Designing a minibinder against the antitoxin HicB

The target is the antitoxin HicB: MLAYRYILTPDDNGTFLVTFPDIPEAVAVGEDEASAGIEAADGLICALEGYFADRREVPLPSGNDGRQVVVLPALETAKVLLLNEMLAQNVKKAEMARRLDVHMPQIDRLLDLRHNTKIDFLEKAAGKLGKRLNISFS

The starting binder is: MKDSEKPLYFKRRKAVGEKLLAWVQENPNATPAEGRAKLEELAAEAGISGLISPAERLVLMLRAKNSFLSKRYQDRLAREAAENQ

Predicted complex (target, then binder):
């Protein structure tokens, strides 16, 4: 699972600014440290949607110490990795649709962080890029 | 700011952020300077100009931009789905 660390910076008015070293567009503000963490997760997802919209490579996490992190759920993690792999191989949506033998809206849903894509479709999509979806419990 | 004043401040700041987002959605060609001016107008209307920090202003601008891009993307996906029926 992709885990992005964030930095909390106390502000003069008693709020907390959230920034992500690895995702410059991801920001949030919270009224305390706990609410800042909730806002950080929302801010990260919102910023990542911009990467999908622009078909830009999503920066991968540079590391964390297990504190002040947003852990992307498995589905969102897989979609980020699929986007990056499609970009690395220069595979556009129409080509992916052809490889998977589906219509374009299915690829749009695959690359939509808000859509609940089934795991077997994620596995099939990774396979068409020459990749395996590996799952482990830690 | 006193702890007793924070709930009202946060409510007003949230409303300012929501209004800025709505305005950016309706004004997709606005420059960054126009967006900043709208934010100051909204902050003044909400009575929080003197409370909202420079960092919070930046966050509100970025969150509005990110939400606009997200909505534009979702609208594009919906349009493309309709065209492929």

Structures and outcomes alike are computed, so each verdict rests on a predicted interface rather than a laboratory measurement.

What happens if the binder swaps arginine 13 to proline and arginine 72 to glutamate?

Prediction: The variant ranks worse than the starting design, which remains the running best. Binder Arg13 rests against target Val29, while binder Arg72 has no stable contact. After the swaps, the binder cannot be placed reliably. Proline may disrupt the first helix, though the charge reversal in the third could also matter.

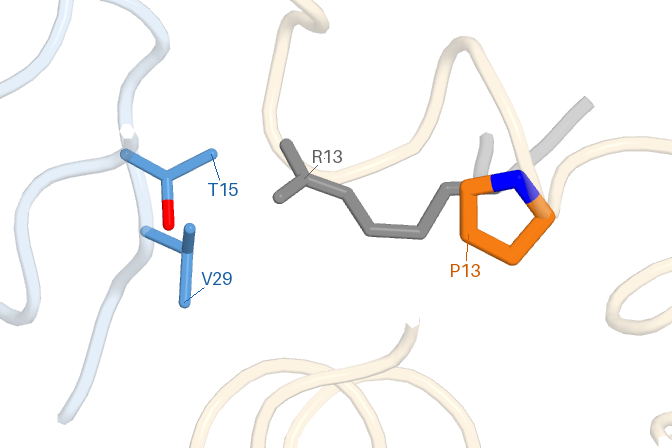
Arginine 13 to proline is overlaid on the earlier pose near target Thr15 and Val29, with the old side chain gray, the new one orange and target residues blue. These views use one predicted model apiece and draw its polar contacts as dashes; the text goes by what most predictions agree on, which may be fewer bonds.

What about serine 67 to leucine, in the third helix?

Prediction: This swap is predicted to boost binding greatly, and it enters the running best. Serine only grazes target Cys46, and leucine lightly touches both Cys46 and Asp42. Elsewhere, binder Glu56 and Ser70 lose their packing against target Val29 and Glu49, respectively. A longer side chain may fill the space better, but these contacts do not explain so large a gain.

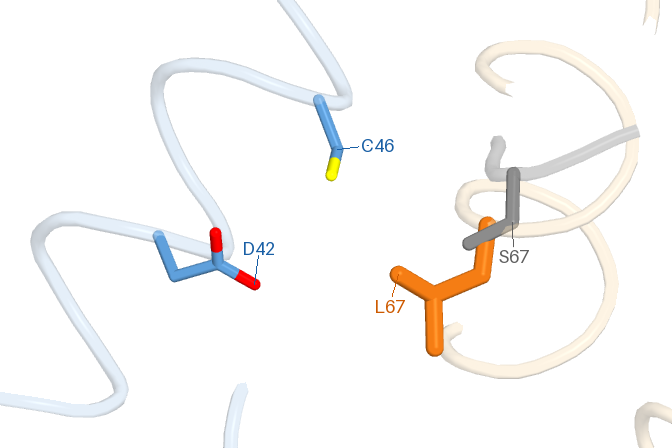
Serine 67 to leucine is shown beside target Asp42 and Cys46.

How does the binder fare with proline 32 to glutamate, glutamate 56 to glutamine and leucine 62 to glutamine?

Prediction: It ranks better, and all three swaps carry forward. In the third helix, binder Glu56 puts a negative charge beside target Asp11. Glutamine replaces that likely repulsion with a hydrogen bond, keeps those to target Asn13 and Thr15, and lies against Leu17 and Val29. Binder Gln62 retains leucine's contact with target Val27 and adds Glu25, while position 32 stays off the interface. Binder Lys6 also gains hydrogen bonds to the target backbone. Removing the charge conflict is a plausible cause, though it is not isolated.

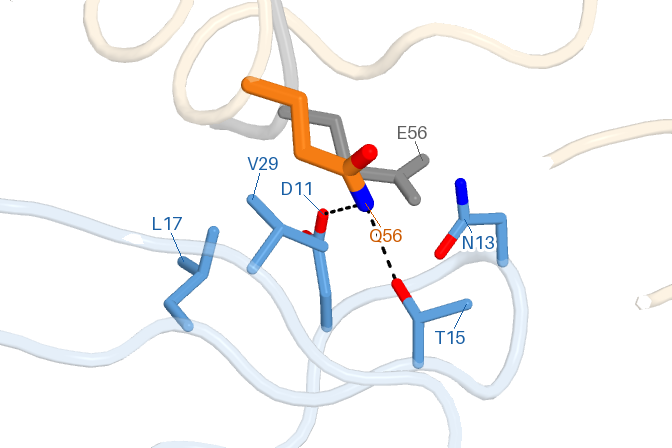
Glutamate 56 to glutamine is shown among target Asp11, Asn13, Thr15, Leu17 and Val29.

What follows from tyrosine 9 to glutamine with glutamine 56 to asparagine?

Prediction: The pair is predicted to be severely damaging and is dropped. In the running best, binder Tyr9 hydrogen-bonds to target Asn13, and binder Gln56 to target Asp11, Asn13 and Thr15. The variant yields no dependable complex. Asparagine, one carbon shorter, may fall short of those partners, but losing the tyrosine could contribute too.

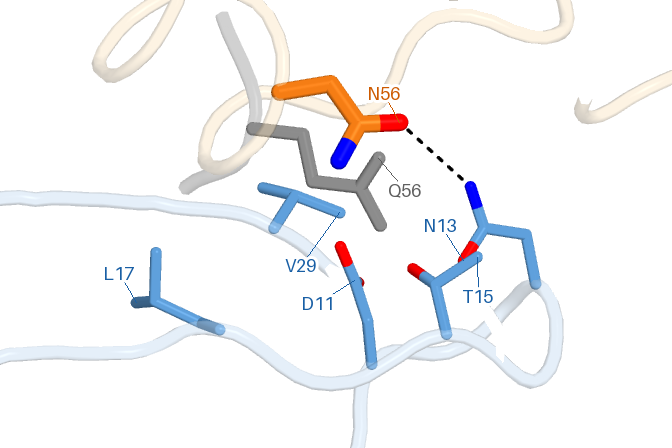
Glutamine 56 to asparagine appears with target Asp11, Asn13 and Thr15.

What do alanine 43 to isoleucine and serine 53 to threonine do?

Prediction: Together they are predicted to be beneficial, and both join the running best. In the binder's loop, Thr53 keeps serine's hydrogen bond to target Asp11 and adds packing against Asp11 and Asn13, plausibly through its extra methyl group. Position 43, in the second helix, makes no lasting target contact, though an indirect effect is possible. Binder Leu69 also meets target Gly50, while binder Tyr9 loses its hydrogen bond.

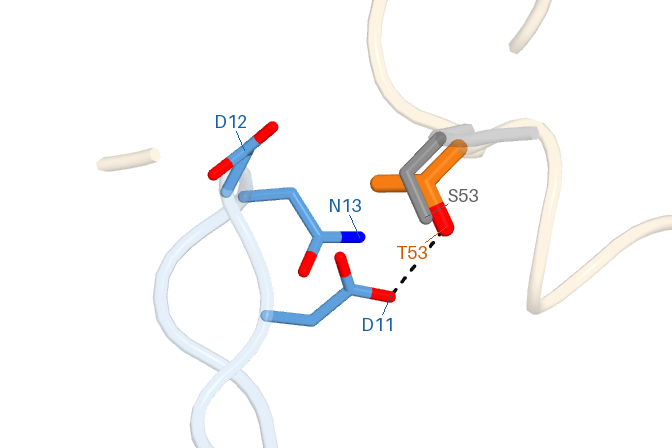
Serine 53 to threonine is shown beside target Asp11, Asp12 and Asn13.

What is the effect of glycine 35 to arginine?

Prediction: The swap is predicted to be neutral and is not kept. Neither residue at this second-helix position engages the target, which probably explains the indifference.

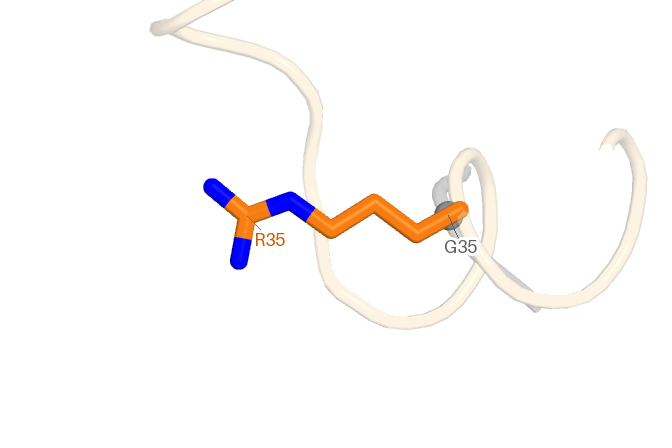
Glycine 35 to arginine is shown with no target residue near enough to draw.

What if alanine 55 to lysine, valine 59 to serine and glutamine 74 to tyrosine come together?

Prediction: The variant ranks about the same, so the running best stands. Along the third helix, Lys55 touches target Leu17 as alanine does. Binder Ser59 keeps target Val27 but gives up Ala28 and Val29. Binder Tyr74 turns a faint contact with target Asp112 into a hydrogen bond and reaches Arg114, and binder Tyr73 gains a hydrogen bond to target Arg55. Gains and losses may cancel.

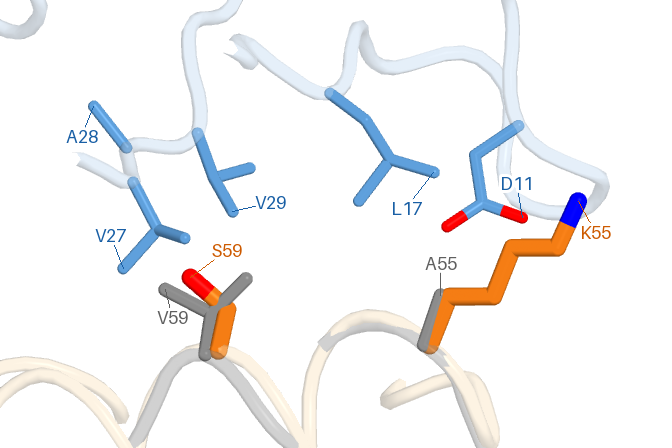
Valine 59 to serine and alanine 55 to lysine appear with target Leu17, Val27, Ala28 and Val29.

How do methionine 1 to serine, leucine 51 to glutamine and leucine 69 to arginine compare?

Prediction: They are predicted to diminish binding and are set aside. Binder Ser1 loses methionine's packing and backbone hydrogen bond with target Asn13, whereas loop position 51 keeps its own backbone bond to that residue. Binder Arg69 still lies against target Gly50 and Asp54 and forms a salt bridge with the latter, but approaches the positive target Arg56. That repulsion or the released terminus may outweigh the bridge.

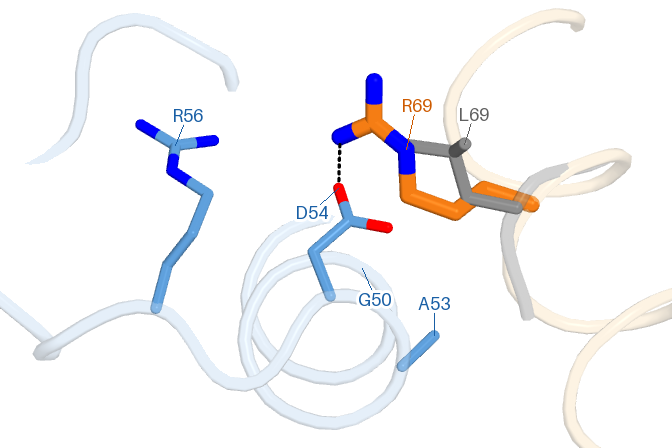
Leucine 69 to arginine is shown near target Gly50, Ala53, Asp54 and Arg56.

What comes of methionine 1 to arginine with phenylalanine 10 to leucine?

Prediction: This variant ranks worse and is discarded. Binder Arg1 lets go of target Asn13. In the first helix, Phe10 covers target Thr15, Val29, Gly30 and Glu31, while leucine reaches only Thr15 and Glu31. A broad ring probably suits this strand surface, although either swap could be responsible.

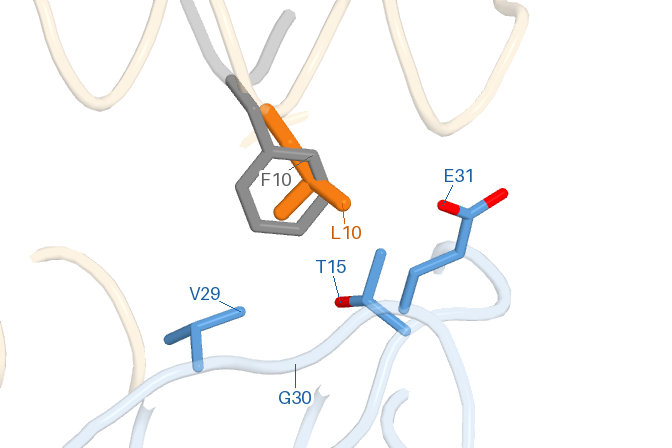
Phenylalanine 10 to leucine is shown against target Thr15, Val29, Gly30 and Glu31.

What does alanine 55 to lysine do alone?

Prediction: It is predicted to be tolerated, leaving the running best unchanged. Both side chains touch target Leu17, and the added length and charge find no new partner.

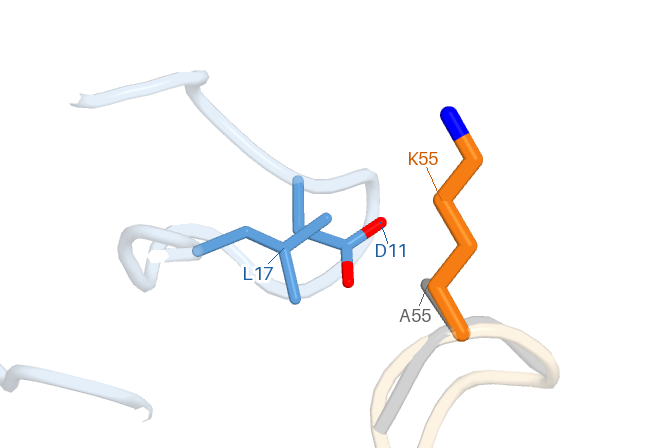
Alanine 55 to lysine appears beside target Asp11 and Leu17.

What about threonine 53 to aspartate, glutamine 56 to glutamate and tyrosine 73 to phenylalanine?

Prediction: The combination is predicted to be strongly deleterious and is rejected. Binder Thr53 and Gln56 both hydrogen-bond to target Asp11, and binder Tyr73 to target Lys93, but the variant has no trustworthy placement. Two acids beside Asp11 would probably repel it, and phenylalanine lacks the hydroxyl for Lys93. The starting design docks with Glu56, so that residue alone seems an incomplete explanation.

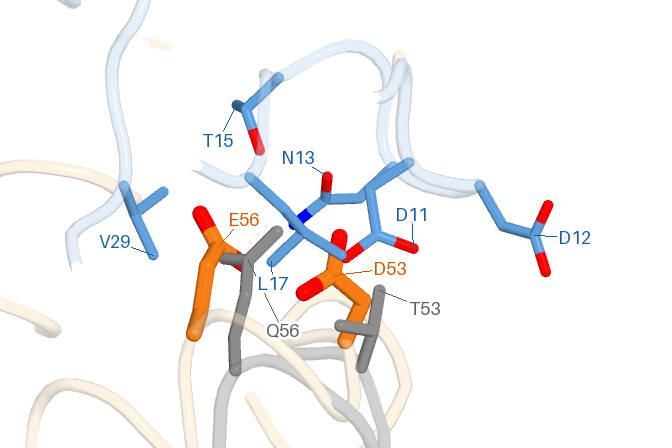
Glutamine 56 to glutamate and threonine 53 to aspartate are overlaid on the earlier pose near target Asp11, Asp12, Asn13 and Thr15.

How does tyrosine 9 to glutamate play out alongside glutamine 74 to valine?

Prediction: The variant ranks far worse, and neither swap stays. Binder Tyr9 brushes target Asn13, whereas glutamate sits near the like-charged target Glu31. Binder Val74 loses a marginal contact with target Asp112. New salt bridges link binder Arg13 and Lys14 to the target, but binder Lys6 and Phe10 lose contacts, suggesting that repulsion unsettles the first helix.

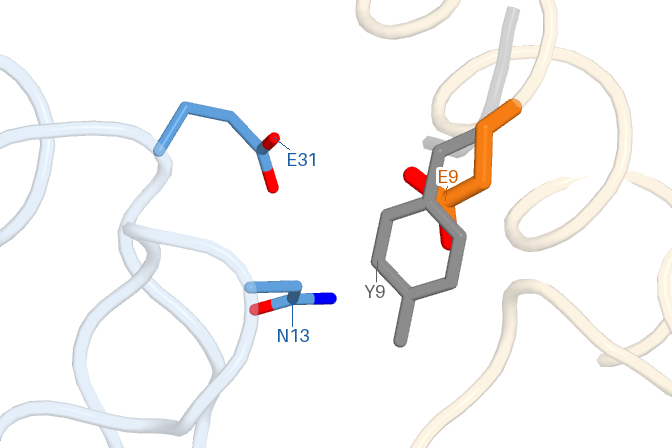
Tyrosine 9 to glutamate is shown with target Asn13 and Glu31.

What happens with tyrosine 73 to isoleucine?

Prediction: Binding is predicted to diminish, so tyrosine stays. Isoleucine preserves the packing against target Ala53 but cannot hydrogen-bond to target Lys93. Since this swap stands alone, it suggests that tyrosine's reach and hydroxyl are useful here.

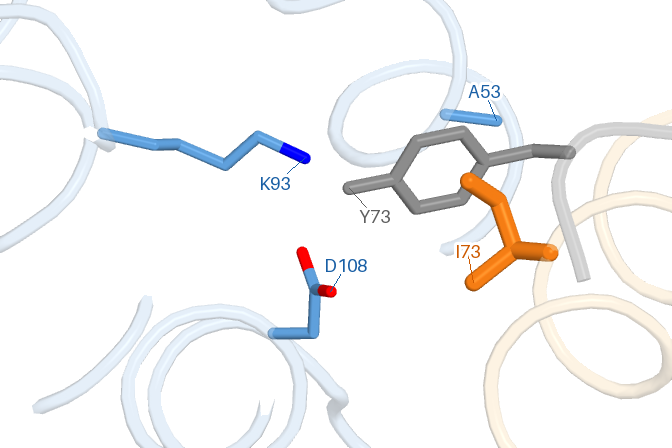
Tyrosine 73 to isoleucine appears near target Ala53, Lys93 and Asp108.

What results from tyrosine 9 to phenylalanine, leucine 51 to proline and alanine 55 to threonine?

Prediction: These swaps are predicted to be highly damaging and are dropped. Their own contacts change little: Phe9 skims target Asn13 and Thr15, Pro51 keeps the backbone bond to target Asn13, and Thr55 still meets target Leu17. However, binder Gln56 loses its hydrogen bond to target Asp11 and its contact with Leu17. A stiffer loop or a branched neighbour may displace it.

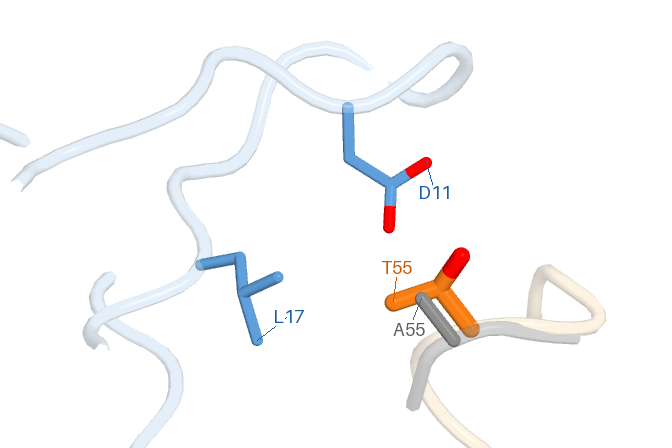
Alanine 55 to threonine is shown beside target Asp11 and Leu17.

How does arginine 13 to lysine fare?

Prediction: It ranks about level with the running best, which keeps arginine. Either residue leans on target Val29, so a long, positively charged side chain of either kind appears to serve.

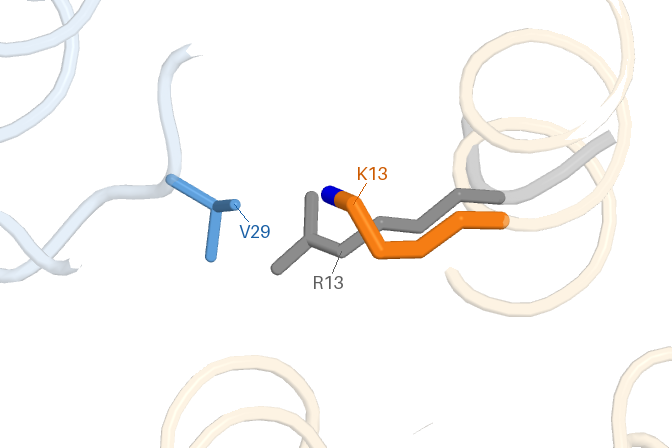
Arginine 13 to lysine is shown against target Val29.

What is the effect of leucine 67 to glutamine?

Prediction: The change is predicted to be neutral and is not adopted. Glutamine sits against target Cys46 just as leucine does. Leucine's earlier advantage over serine may therefore reflect length or helix preference more than hydrophobicity.

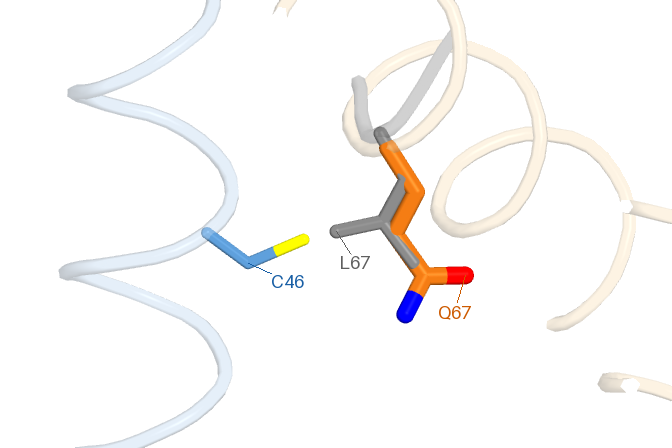
Leucine 67 to glutamine appears next to target Cys46.

What if methionine 1 to tyrosine accompanies leucine 77 to tryptophan?

Prediction: The pair is predicted to diminish binding sharply and is not kept. Binder Tyr1 still touches target Asn13 but loses the bond between their backbones. Late in the third helix, Trp77 contacts target Asp108 as leucine does. The lost bond or tryptophan's bulk may matter, but the contacts hardly account for the size of the drop.

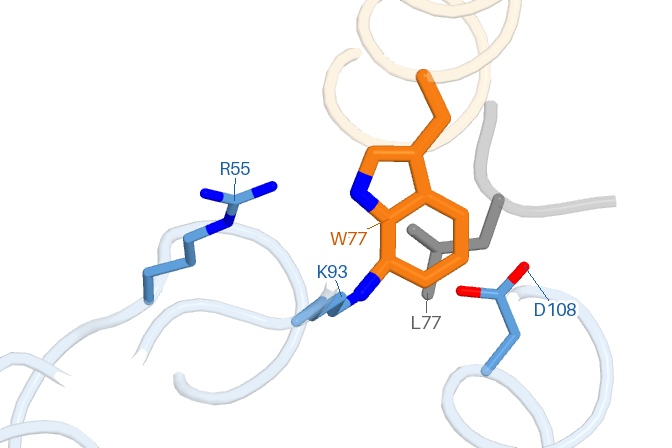
Leucine 77 to tryptophan is shown near target Arg55, Lys93 and Asp108, with the old binder overlaid on the new pose.

What do alanine 55 to leucine, arginine 63 to phenylalanine and leucine 67 to tyrosine do together?

Prediction: They rank far worse, and the running best holds. Binder Phe63 trades arginine's salt bridge with target Asp42 for contact with Cys46, which binder Tyr67 now only grazes. Binder Leu55 retains target Leu17, while binder Leu69 slips off target Gly50. The lost charge pair and crowding by two rings are plausible causes, neither tested separately.

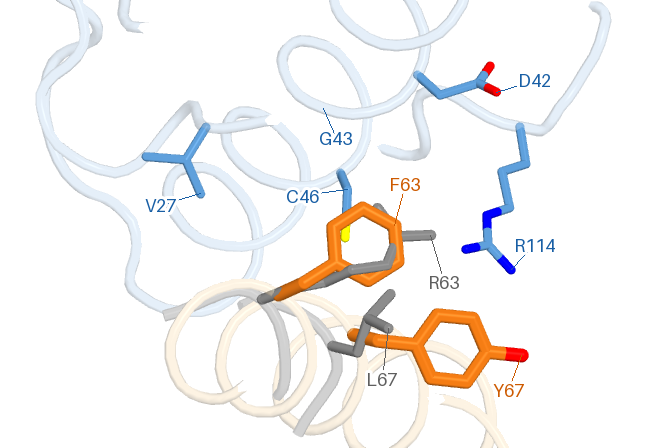
Arginine 63 to phenylalanine and leucine 67 to tyrosine appear with target Val27, Asp42, Gly43 and Cys46.

The best design overall ranks far better than the start and has a confidently predicted interface. It carries proline 32 to glutamate, alanine 43 to isoleucine, serine 53 to threonine, glutamate 56 to glutamine, leucine 62 to glutamine and serine 67 to leucine.

Its sequence is: MKDSEKPLYFKRRKAVGEKLLAWVQENPNATEAEGRAKLEELIAEAGISGLITPAQRLVLMQRAKNLFLSKRYQDRLAREAAENQ

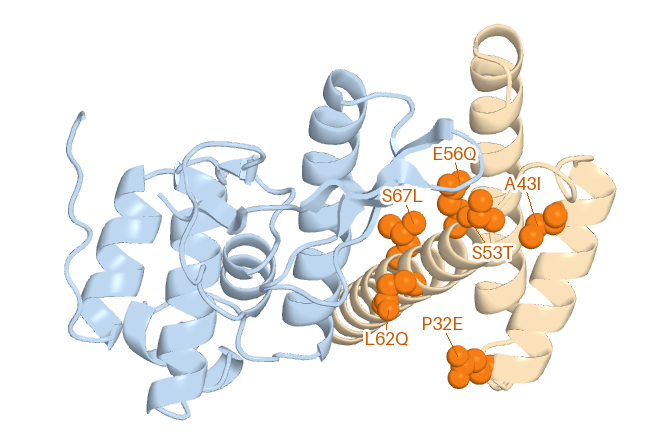
The whole final complex shows the target in pale blue and the binder in pale orange, with side chains that differ from the start as orange spheres.

What does this target want from a binder?

Facing target Asp11, Asn13 and Thr15, the predictions favor uncharged hydrogen-bonding side chains, namely binder Thr53 and Gln56. Over the target's strands they favor the packing of binder Phe10, supported by arginine or lysine at 13, with Val59 and Gln62 alongside. Binder Met1 and Tyr9 seem worth preserving, since every variant replacing either ranks lower, though always with other swaps present.

Along the binder's third helix, single swaps give the clearest evidence: position 67 favors a medium-length side chain, leucine or glutamine, against target Cys46, and position 73 favors a tyrosine that reaches target Lys93. Combined swaps more tentatively support binder Arg63 opposite target Asp42, and leucines at 69 and 77. Binder positions 35 and 55 accept a long basic residue without gain.

The predictions disfavor variants that put acids near target Asp11 or Glu31, shorten binder Gln56, introduce proline at 13 or 51, or add bulky rings at 63, 67 or 77. Each of these cautions is inferred from swaps made in combination.